User: Which surface of Archease from Chloroflexota does this antibody Fv cover?

Target: MSLQPAIIEFGTGIDLHGQNVTEAARRAVWNAIHQSSLMFLGLFGPNTSKNMIVEVTVATTRPKEIDQKVLLDELPHGNGKINIVDGGLEIEGRKGSGDYSLIVNAAVIVKIDVSS

Starting VH and VL: VH: QVQLVESGGGVVRPGRSLRLSCAASGFTFSNNHMNWVRQAPGKGLEWVAYIHYDGSIKYYRDSVKGRFTISRDDSKNTLYLQMNSLRTEDTAVYYCARIRLPDDISTPFIPYIDVWGLGTTVTVSS VL: DIVMTQSPLSLSVTPGEPASISCRSSQSVQLVEGTYLLDWYLQKPGHSPQLLIYLASNRASGVPDRFSGSGSGTEYTLKISRVEAEDVGVYYCMQRVNPPMTFGQGTKLEIK

Here is the predicted structure of the unmutated complex.
Amino acid sequence: MSLQPAIIEFGTGIDLHGQNVTEAARRAVWNAIHQSSLMFLGLFGPNTSKNMIVEVTVATTRPKEIDQKVLLDELPHGNGKINIVDGGLEIEGRKGSGDYSLIVNAAVIVKIDVSS
Amino acid sequence: QVQLVESGGGVVRPGRSLRLSCAASGFTFSNNHMNWVRQAPGKGLEWVAYIHYDGSIKYYRDSVKGRFTISRDDSKNTLYLQMNSLRTEDTAVYYCARIRLPDDISTPFIPYIDVWGLGTTVTVSS
Amino acid sequence: DIVMTQSPLSLSVTPGEPASISCRSSQSVQLVEGTYLLDWYLQKPGHSPQLLIYLASNRASGVPDRFSGSGSGTEYTLKISRVEAEDVGVYYCMQRVNPPMTFGQGTKLEIK
């Protein structure tokens, strides 16, 4: 199997109250997947798991809090791989409030087997 | 035998609406993405709209966004194009086109448009 | 939008002679090495378009082997090794790497 990266898309997810980093991550992955060019290729169908591998890298300030199953469930049909790295951003809304917005970034790489 | 048959074309004045239908047979309609492509008289082919197999994703050419809506009814094996606020430049033969997705994907597959319908004519004139 | 430019726009060929149609894109239509999101269609007079070649070089079912496609990056070619009377019509290249899908202007093939 000779997998080549065919598409890379980026997404951002925000949780305004900083309570659910997994939801911010899910939104970032959803945003990346729904970039117009990725879905337009039509690679995702009811029986496409063998057509491609979907690799996801999520950058977050709270990597250990991510429920990777939620991210895997967000992927379209196909083989998914999740990598979680340090990154993202936390911004306190009102100073001294302890109420932080979480910003999570995602990169989604779709790899295709090109062995003919 | 795979077949796509369009209907609903006609002659209308600018600003009116038409709804095109495309009846599909001979394949599992619910497994396939679908398109509308048009051809103005004496002109080349022009893509109009795309719909994902499950209806979740739709794309439109810029000149029809907000006026045209692509939809599908898998229980009737039918693709639709609702065309509102029609303009004279929308005059064309409209084809539906299937994006092939195999029923059994044992090998890698990059989908493509393989089957076109017969076309239905839309004329928008004052 | 990716602009697809065909050359020539019109072709007049004696039966049995070869024909060649080129298609140039304003941006690469290559997804990865070996995978080119470039298809060729033939529209015979009075008919809807039919698929000839998908992914630059693969013949669709029922297409005679006198049709072949090649190319990479931004330059693609459809060749007919021996033109027959039934090959009359307009040939279109089309890219689907990015929305909107776009077609070339068409190449009208006629028999002398």

Reply: It covers a largely hydrophobic stretch from Met39 to Leu41, the following loop through Gly42, Pro46 and Asn47, and a patch around Ala6, Ile112 and Val114. All structures and binding effects here are computed, not measured. Numbering is sequential along each chain; binder residues carry VH or VL, and unlabelled residues are the target's. Each candidate is compared with the baseline, the best design so far.

User: Does VH p.Tyr50Ala enhance affinity over the starting design?

Reply: No, predicted affinity is comparable, so the baseline stays. In CDR-H2, the tyrosine only grazes Met39, Phe40 and Gly42, and alanine grazes Leu43. The binder shifts, bringing VH His33 and VH Tyr59 against Leu43 while giving up some packing on Gly42, Gly45 and Pro46. These changes may offset each other.

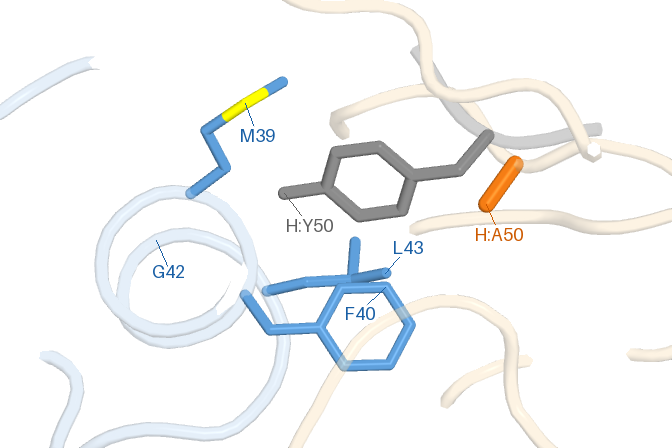
VH p.Tyr50Ala, with the old side chain gray, the new one orange, and target Met39, Phe40, Gly42 and Leu43 blue. Dashes in these pictures mark polar contacts in a single prediction; the discussion ignores those that don't recur across predictions.

User: Does combining VH p.Ile105Tyr with VL p.Leu31Trp reduce affinity?

Reply: Yes, predicted affinity drops sharply, and neither is kept. The CDR-H3 isoleucine lies against Asn47, and the CDR-L1 leucine against Ala6 and Leu41. The candidate cannot be placed reliably, so its contacts are unknown. The larger rings may crowd the interface, but neither replacement can be blamed individually.

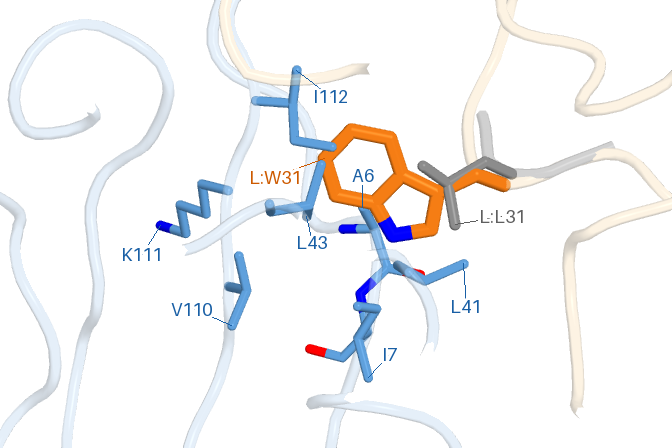
VL p.Leu31Trp laid onto the baseline pose, near target Ala6, Leu41, Leu43 and Ile112.

User: What consequence does VL p.Leu37Gly have for binding?

Reply: Binding is predicted to weaken, so leucine stays. This CDR-L1 side chain only brushes Leu41, yet with glycine the binding arrangement becomes uncertain. Glycine removes the side chain and frees the backbone, which suggests that leucine helps support the loop.

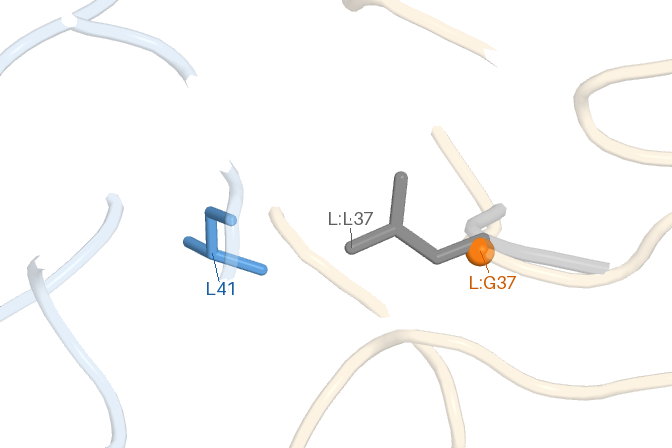
VL p.Leu37Gly laid onto the baseline pose, beside target Leu41.

User: How does predicted affinity change with VH p.Ile105Asp?

Reply: It rises, and this candidate becomes the baseline. Isoleucine in CDR-H3 rests on Asn47, whereas aspartate lies against Ser49 and Lys50 and forms a salt bridge with the lysine. A small acidic side chain plausibly suits this polar loop better than a hydrophobic one.

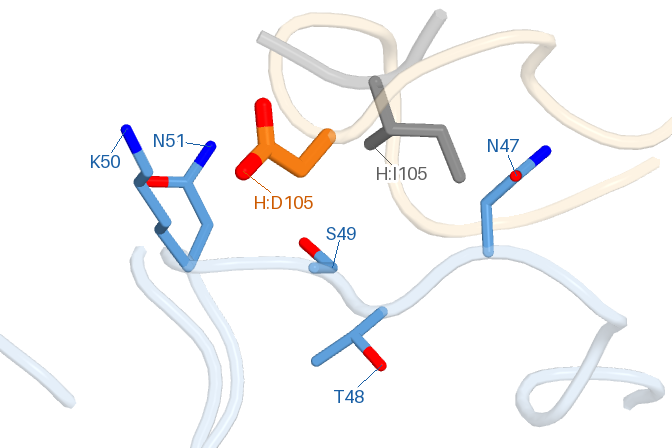
VH p.Ile105Asp beside the target loop from Asn47 to Asn51.

User: Is VH p.Asp103Ser together with VL p.Val32Ile worth synthesizing for tighter binding?

Reply: Likely yes: predicted binding improves, and both enter the baseline. The CDR-H3 aspartate uses its backbone to hydrogen-bond with Asn47, while serine has no lasting target contact. In CDR-L1, isoleucine keeps valine's contacts with Ala6 and Val114 and also reaches Ile112. VH Pro111 gains packing on Leu43. Fuller hydrophobic contact could explain the gain, but the replacements' contributions cannot be separated.

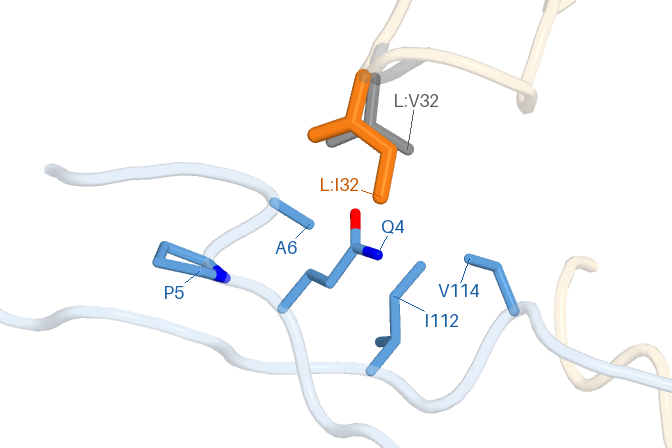
VL p.Val32Ile near target Ala6, Ile112 and Val114.

User: Does VL p.Thr35Ile retain, exceed or fall short of the baseline's binding?

Reply: It exceeds it in the prediction and is carried forward. Threonine in CDR-L1 hardly reaches Val114, while isoleucine settles against it, probably a better match for that nonpolar side chain. VL Ile32 gives up Ile112 and Val114, VH Ile57 meets His34, and the VH Asp104 backbone gains a hydrogen bond to Asn51, so the benefit may be partly indirect.

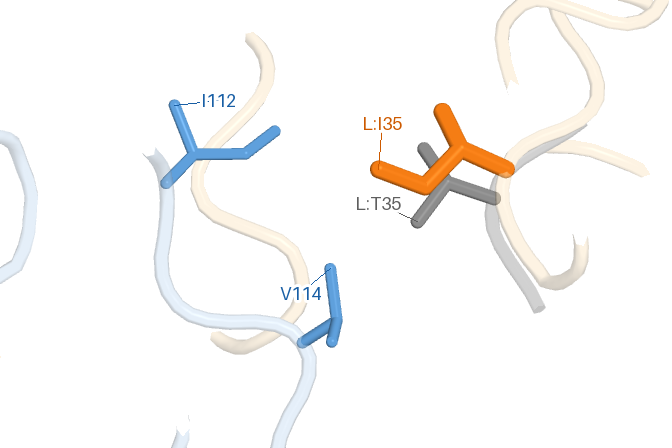
VL p.Thr35Ile beside target Ile112 and Val114.

User: Does VH p.Asp104Leu show enhanced affinity over the baseline?

Reply: No, predicted affinity is greatly diminished, and aspartate stays. This CDR-H3 residue hydrogen-bonds to Ser49, lies against Lys50 and bonds through its backbone to Asn51. Leucine trades all that for contact with Asn47. Its side chain cannot form hydrogen bonds, which probably makes it a poor partner for this polar loop.

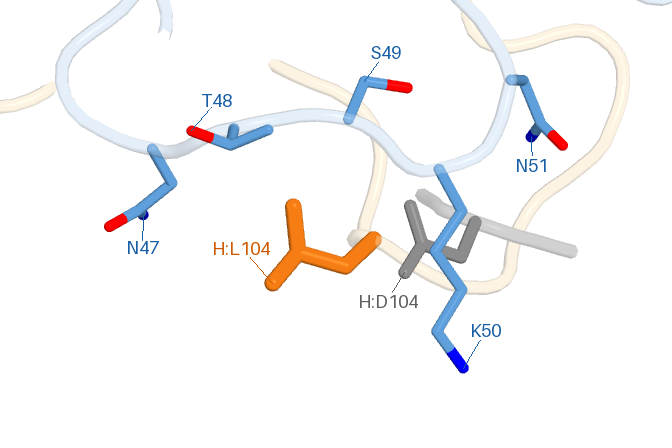
VH p.Asp104Leu near target Asn47, Ser49, Lys50 and Asn51.

User: Does VL p.Pro99Glu reduce affinity for the target?

Reply: Yes, by a large predicted margin, so it is set aside. Both residues sit against Phe40 from CDR-L3, but with glutamate the binder shifts. The hydrogen bonds from VH His33 to Gly42 and VH Asp104 to Asn51 disappear, as does VH Phe109 packing on Met52. Proline's rigid, uncharged ring may help seat the binder.

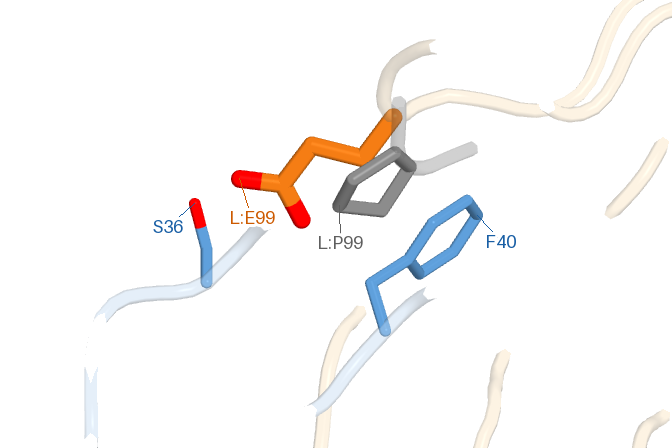
VL p.Pro99Glu beside target Ser36 and Phe40.

User: What do VH p.Tyr50Phe and VL p.Asn98Gly together do to binding?

Reply: Predicted binding is essentially unchanged, and neither is adopted. Phenylalanine rests on Phe40, where tyrosine skims Met39 and Gly42. In CDR-L3, asparagine brushes Ser37 and Phe40, and glycine only Phe40. VH Trp47 gains Phe40, VH Tyr59 gains Met39, and VL Leu37 takes over Leu41 from VL Leu31. The added packing brings no evident net benefit.

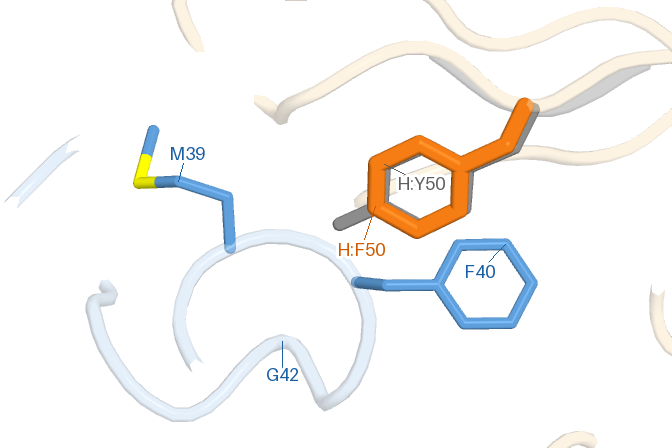
VH p.Tyr50Phe near target Met39, Phe40 and Gly42.

User: Describe the change in predicted affinity with VH p.His33Asp.

Reply: Predicted affinity falls, so the baseline stands. The CDR-H1 histidine lies against Gly42 and hydrogen-bonds to its backbone, while aspartate only grazes Met39 and Gly42. Contacts grow around Met39 and Phe40, but VH Pro111 loses Leu43 and VL Leu31 loses Leu41. The shorter, charged side chain seems unable to reproduce histidine's fit.

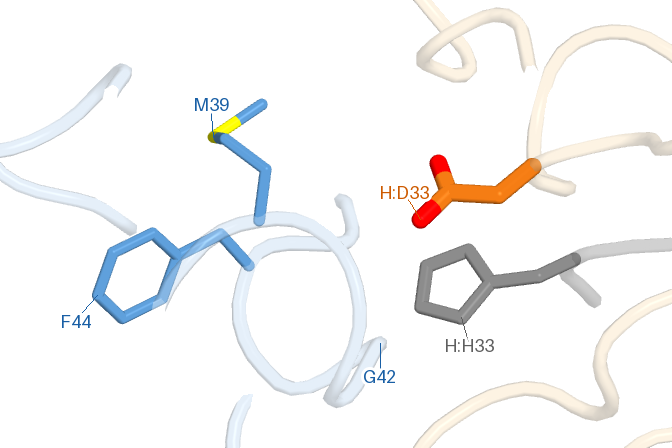
VH p.His33Asp near target Met39, Gly42 and Phe44.

User: If I want tighter binding, is VL p.Leu37Lys worth making?

Reply: No, it is expected to bind far worse and is not kept. Leucine lightly touches Leu41, and the lysine candidate has no dependable placement from which to read contacts. Taken with the glycine result, this suggests a need for nonpolar bulk here, perhaps to support the binder's own structure.

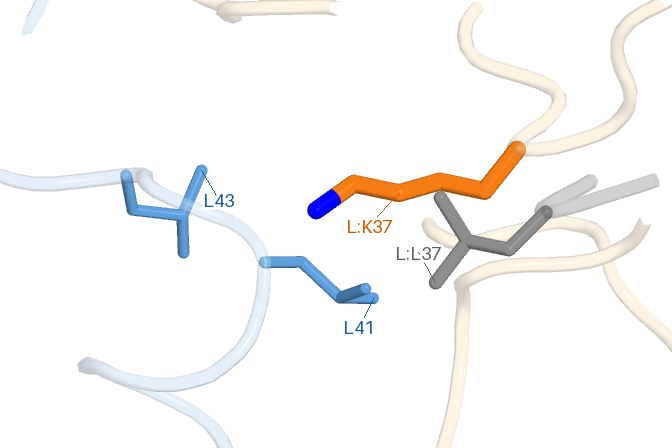
VL p.Leu37Lys laid onto the baseline pose, near target Leu41 and Leu43.

User: Does VL p.Pro99Arg match, exceed or fall short of the baseline?

Reply: Its predicted binding falls far short, so proline remains. Arginine still contacts Phe40, and the loss of VH Ile57 packing on His34 hardly explains so large a drop. Since both charges fare badly, proline's shape or backbone constraint is probably what matters.

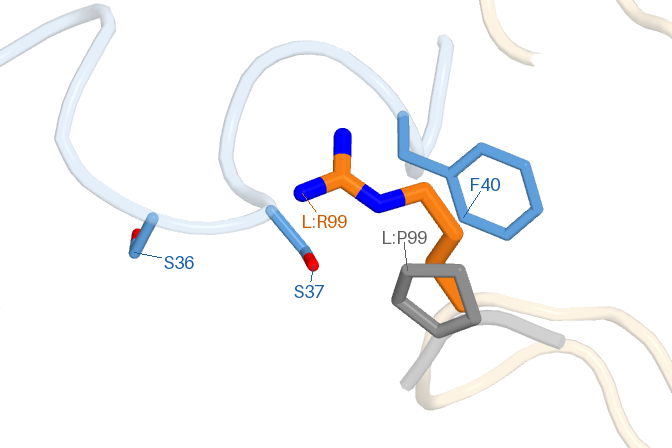
VL p.Pro99Arg beside target Ser36, Ser37 and Phe40.

User: Is affinity enhanced by VH p.Ile99Met?

Reply: Yes, predicted affinity is enhanced, making this the baseline. The CDR-H3 isoleucine has no persistent target contact, and methionine just reaches Leu41. VH Trp47 gains packing on Phe40, VH Tyr59 on Met39, and the VH Asp104 backbone bonds to Ser49. The flexible, unbranched side chain may let other residues settle more closely.

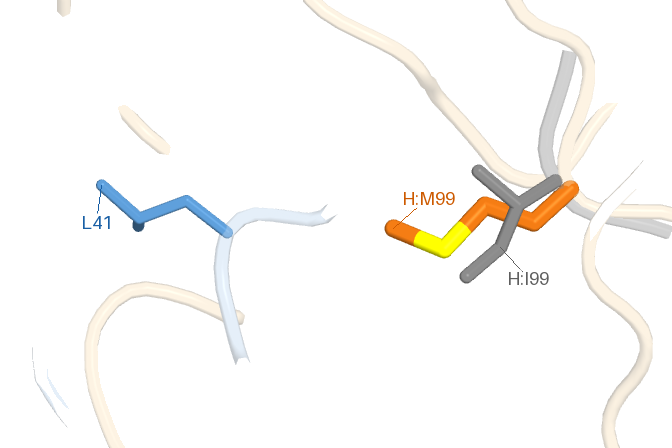
VH p.Ile99Met beside target Leu41.

User: Does VH p.Phe109Met lower affinity?

Reply: Yes, modelled affinity is lower, and phenylalanine is kept. Its ring in CDR-H3 lies against Ser49 and Met52, whereas methionine meets Asn51. VH Asp104 loses its packing and backbone bond with Ser49, and VH Ser106 loses its backbone bond to Asn51. The ring may brace this polar network.

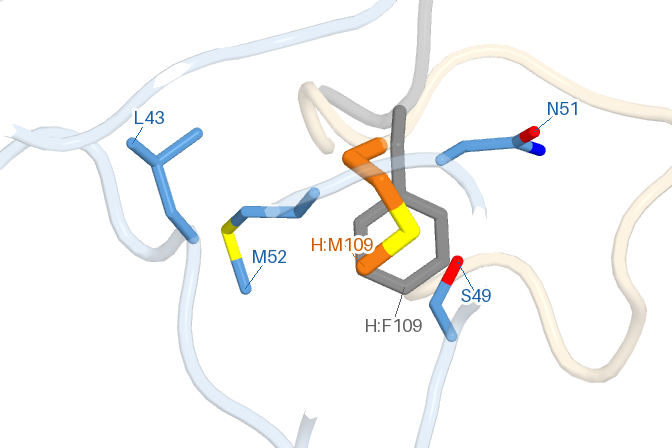
VH p.Phe109Met near target Leu43, Ser49, Asn51 and Met52.

User: What effect does VL p.Asn98Arg have on binding?

Reply: Little or none is predicted, so the baseline is unchanged. Asparagine and arginine both merely skim Phe40, which suggests that this CDR-L3 position is peripheral and tolerant.

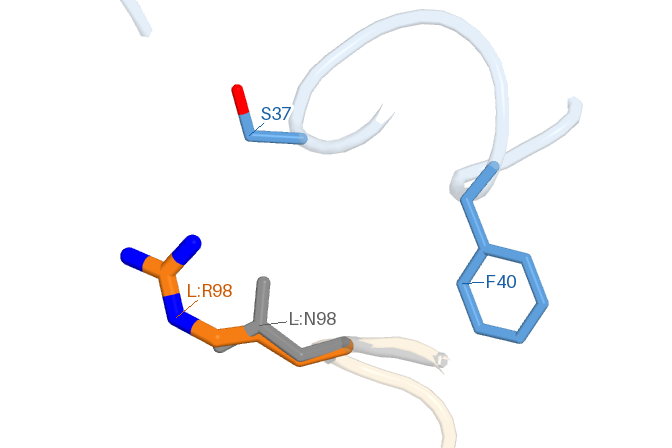
VL p.Asn98Arg beside target Ser37 and Phe40.

User: Which design ranks highest overall?

Reply: The one carrying VH p.Ile99Met, VH p.Asp103Ser, VH p.Ile105Asp, VL p.Val32Ile and VL p.Thr35Ile. It is predicted to bind far better than the start, with a confidently modelled interface.

Its sequences: VH: QVQLVESGGGVVRPGRSLRLSCAASGFTFSNNHMNWVRQAPGKGLEWVAYIHYDGSIKYYRDSVKGRFTISRDDSKNTLYLQMNSLRTEDTAVYYCARMRLPSDDSTPFIPYIDVWGLGTTVTVSS VL: DIVMTQSPLSLSVTPGEPASISCRSSQSVQLIEGIYLLDWYLQKPGHSPQLLIYLASNRASGVPDRFSGSGSGTEYTLKISRVEAEDVGVYYCMQRVNPPMTFGQGTKLEIK

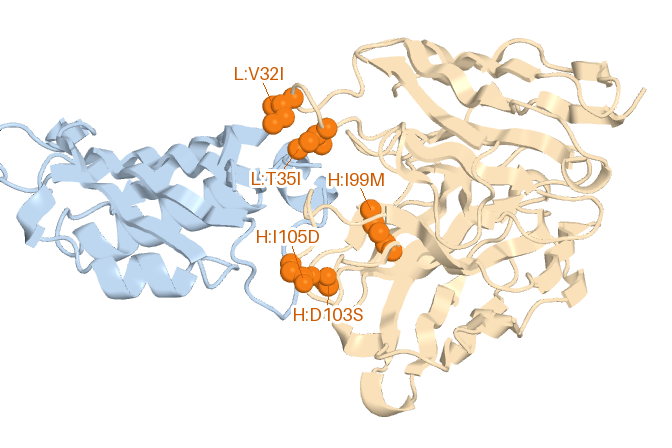
The whole final complex, with the target pale blue, the binder pale orange, and side chains that differ from the start as orange spheres.

User: What does this target want from a binder?

Reply: The predictions favor nonpolar side chains over its hydrophobic patches. VH Trp47, VH Tyr59, VL Pro99 and VL Met101 surround Phe40, while VL Leu31, VL Ile32 and VL Ile35 together cover Ala6, Leu41, Ile112 and Val114. Near Leu41, they favor VH Met99 and VL Leu37, although these make little direct contact.

Along the target's loop, they favor hydrogen bonding. VH His33 and VH His52 engage the backbone at Gly42 and Phe44, and VH Asp104 and VH Asp105 face Ser49 to Asn51, with the aromatic VH Phe109 alongside. In the final model these aspartates bond through their backbones, so the earlier salt bridge to Lys50 may not be essential.

VH position 50 and VL position 98 appear tolerant of the replacements tried. The predictions argue against charge at VL 99, glycine or lysine at VL 37, aspartate at VH 33, leucine at VH 104, methionine at VH 109, and large aromatics placed together at VH 105 and VL 31.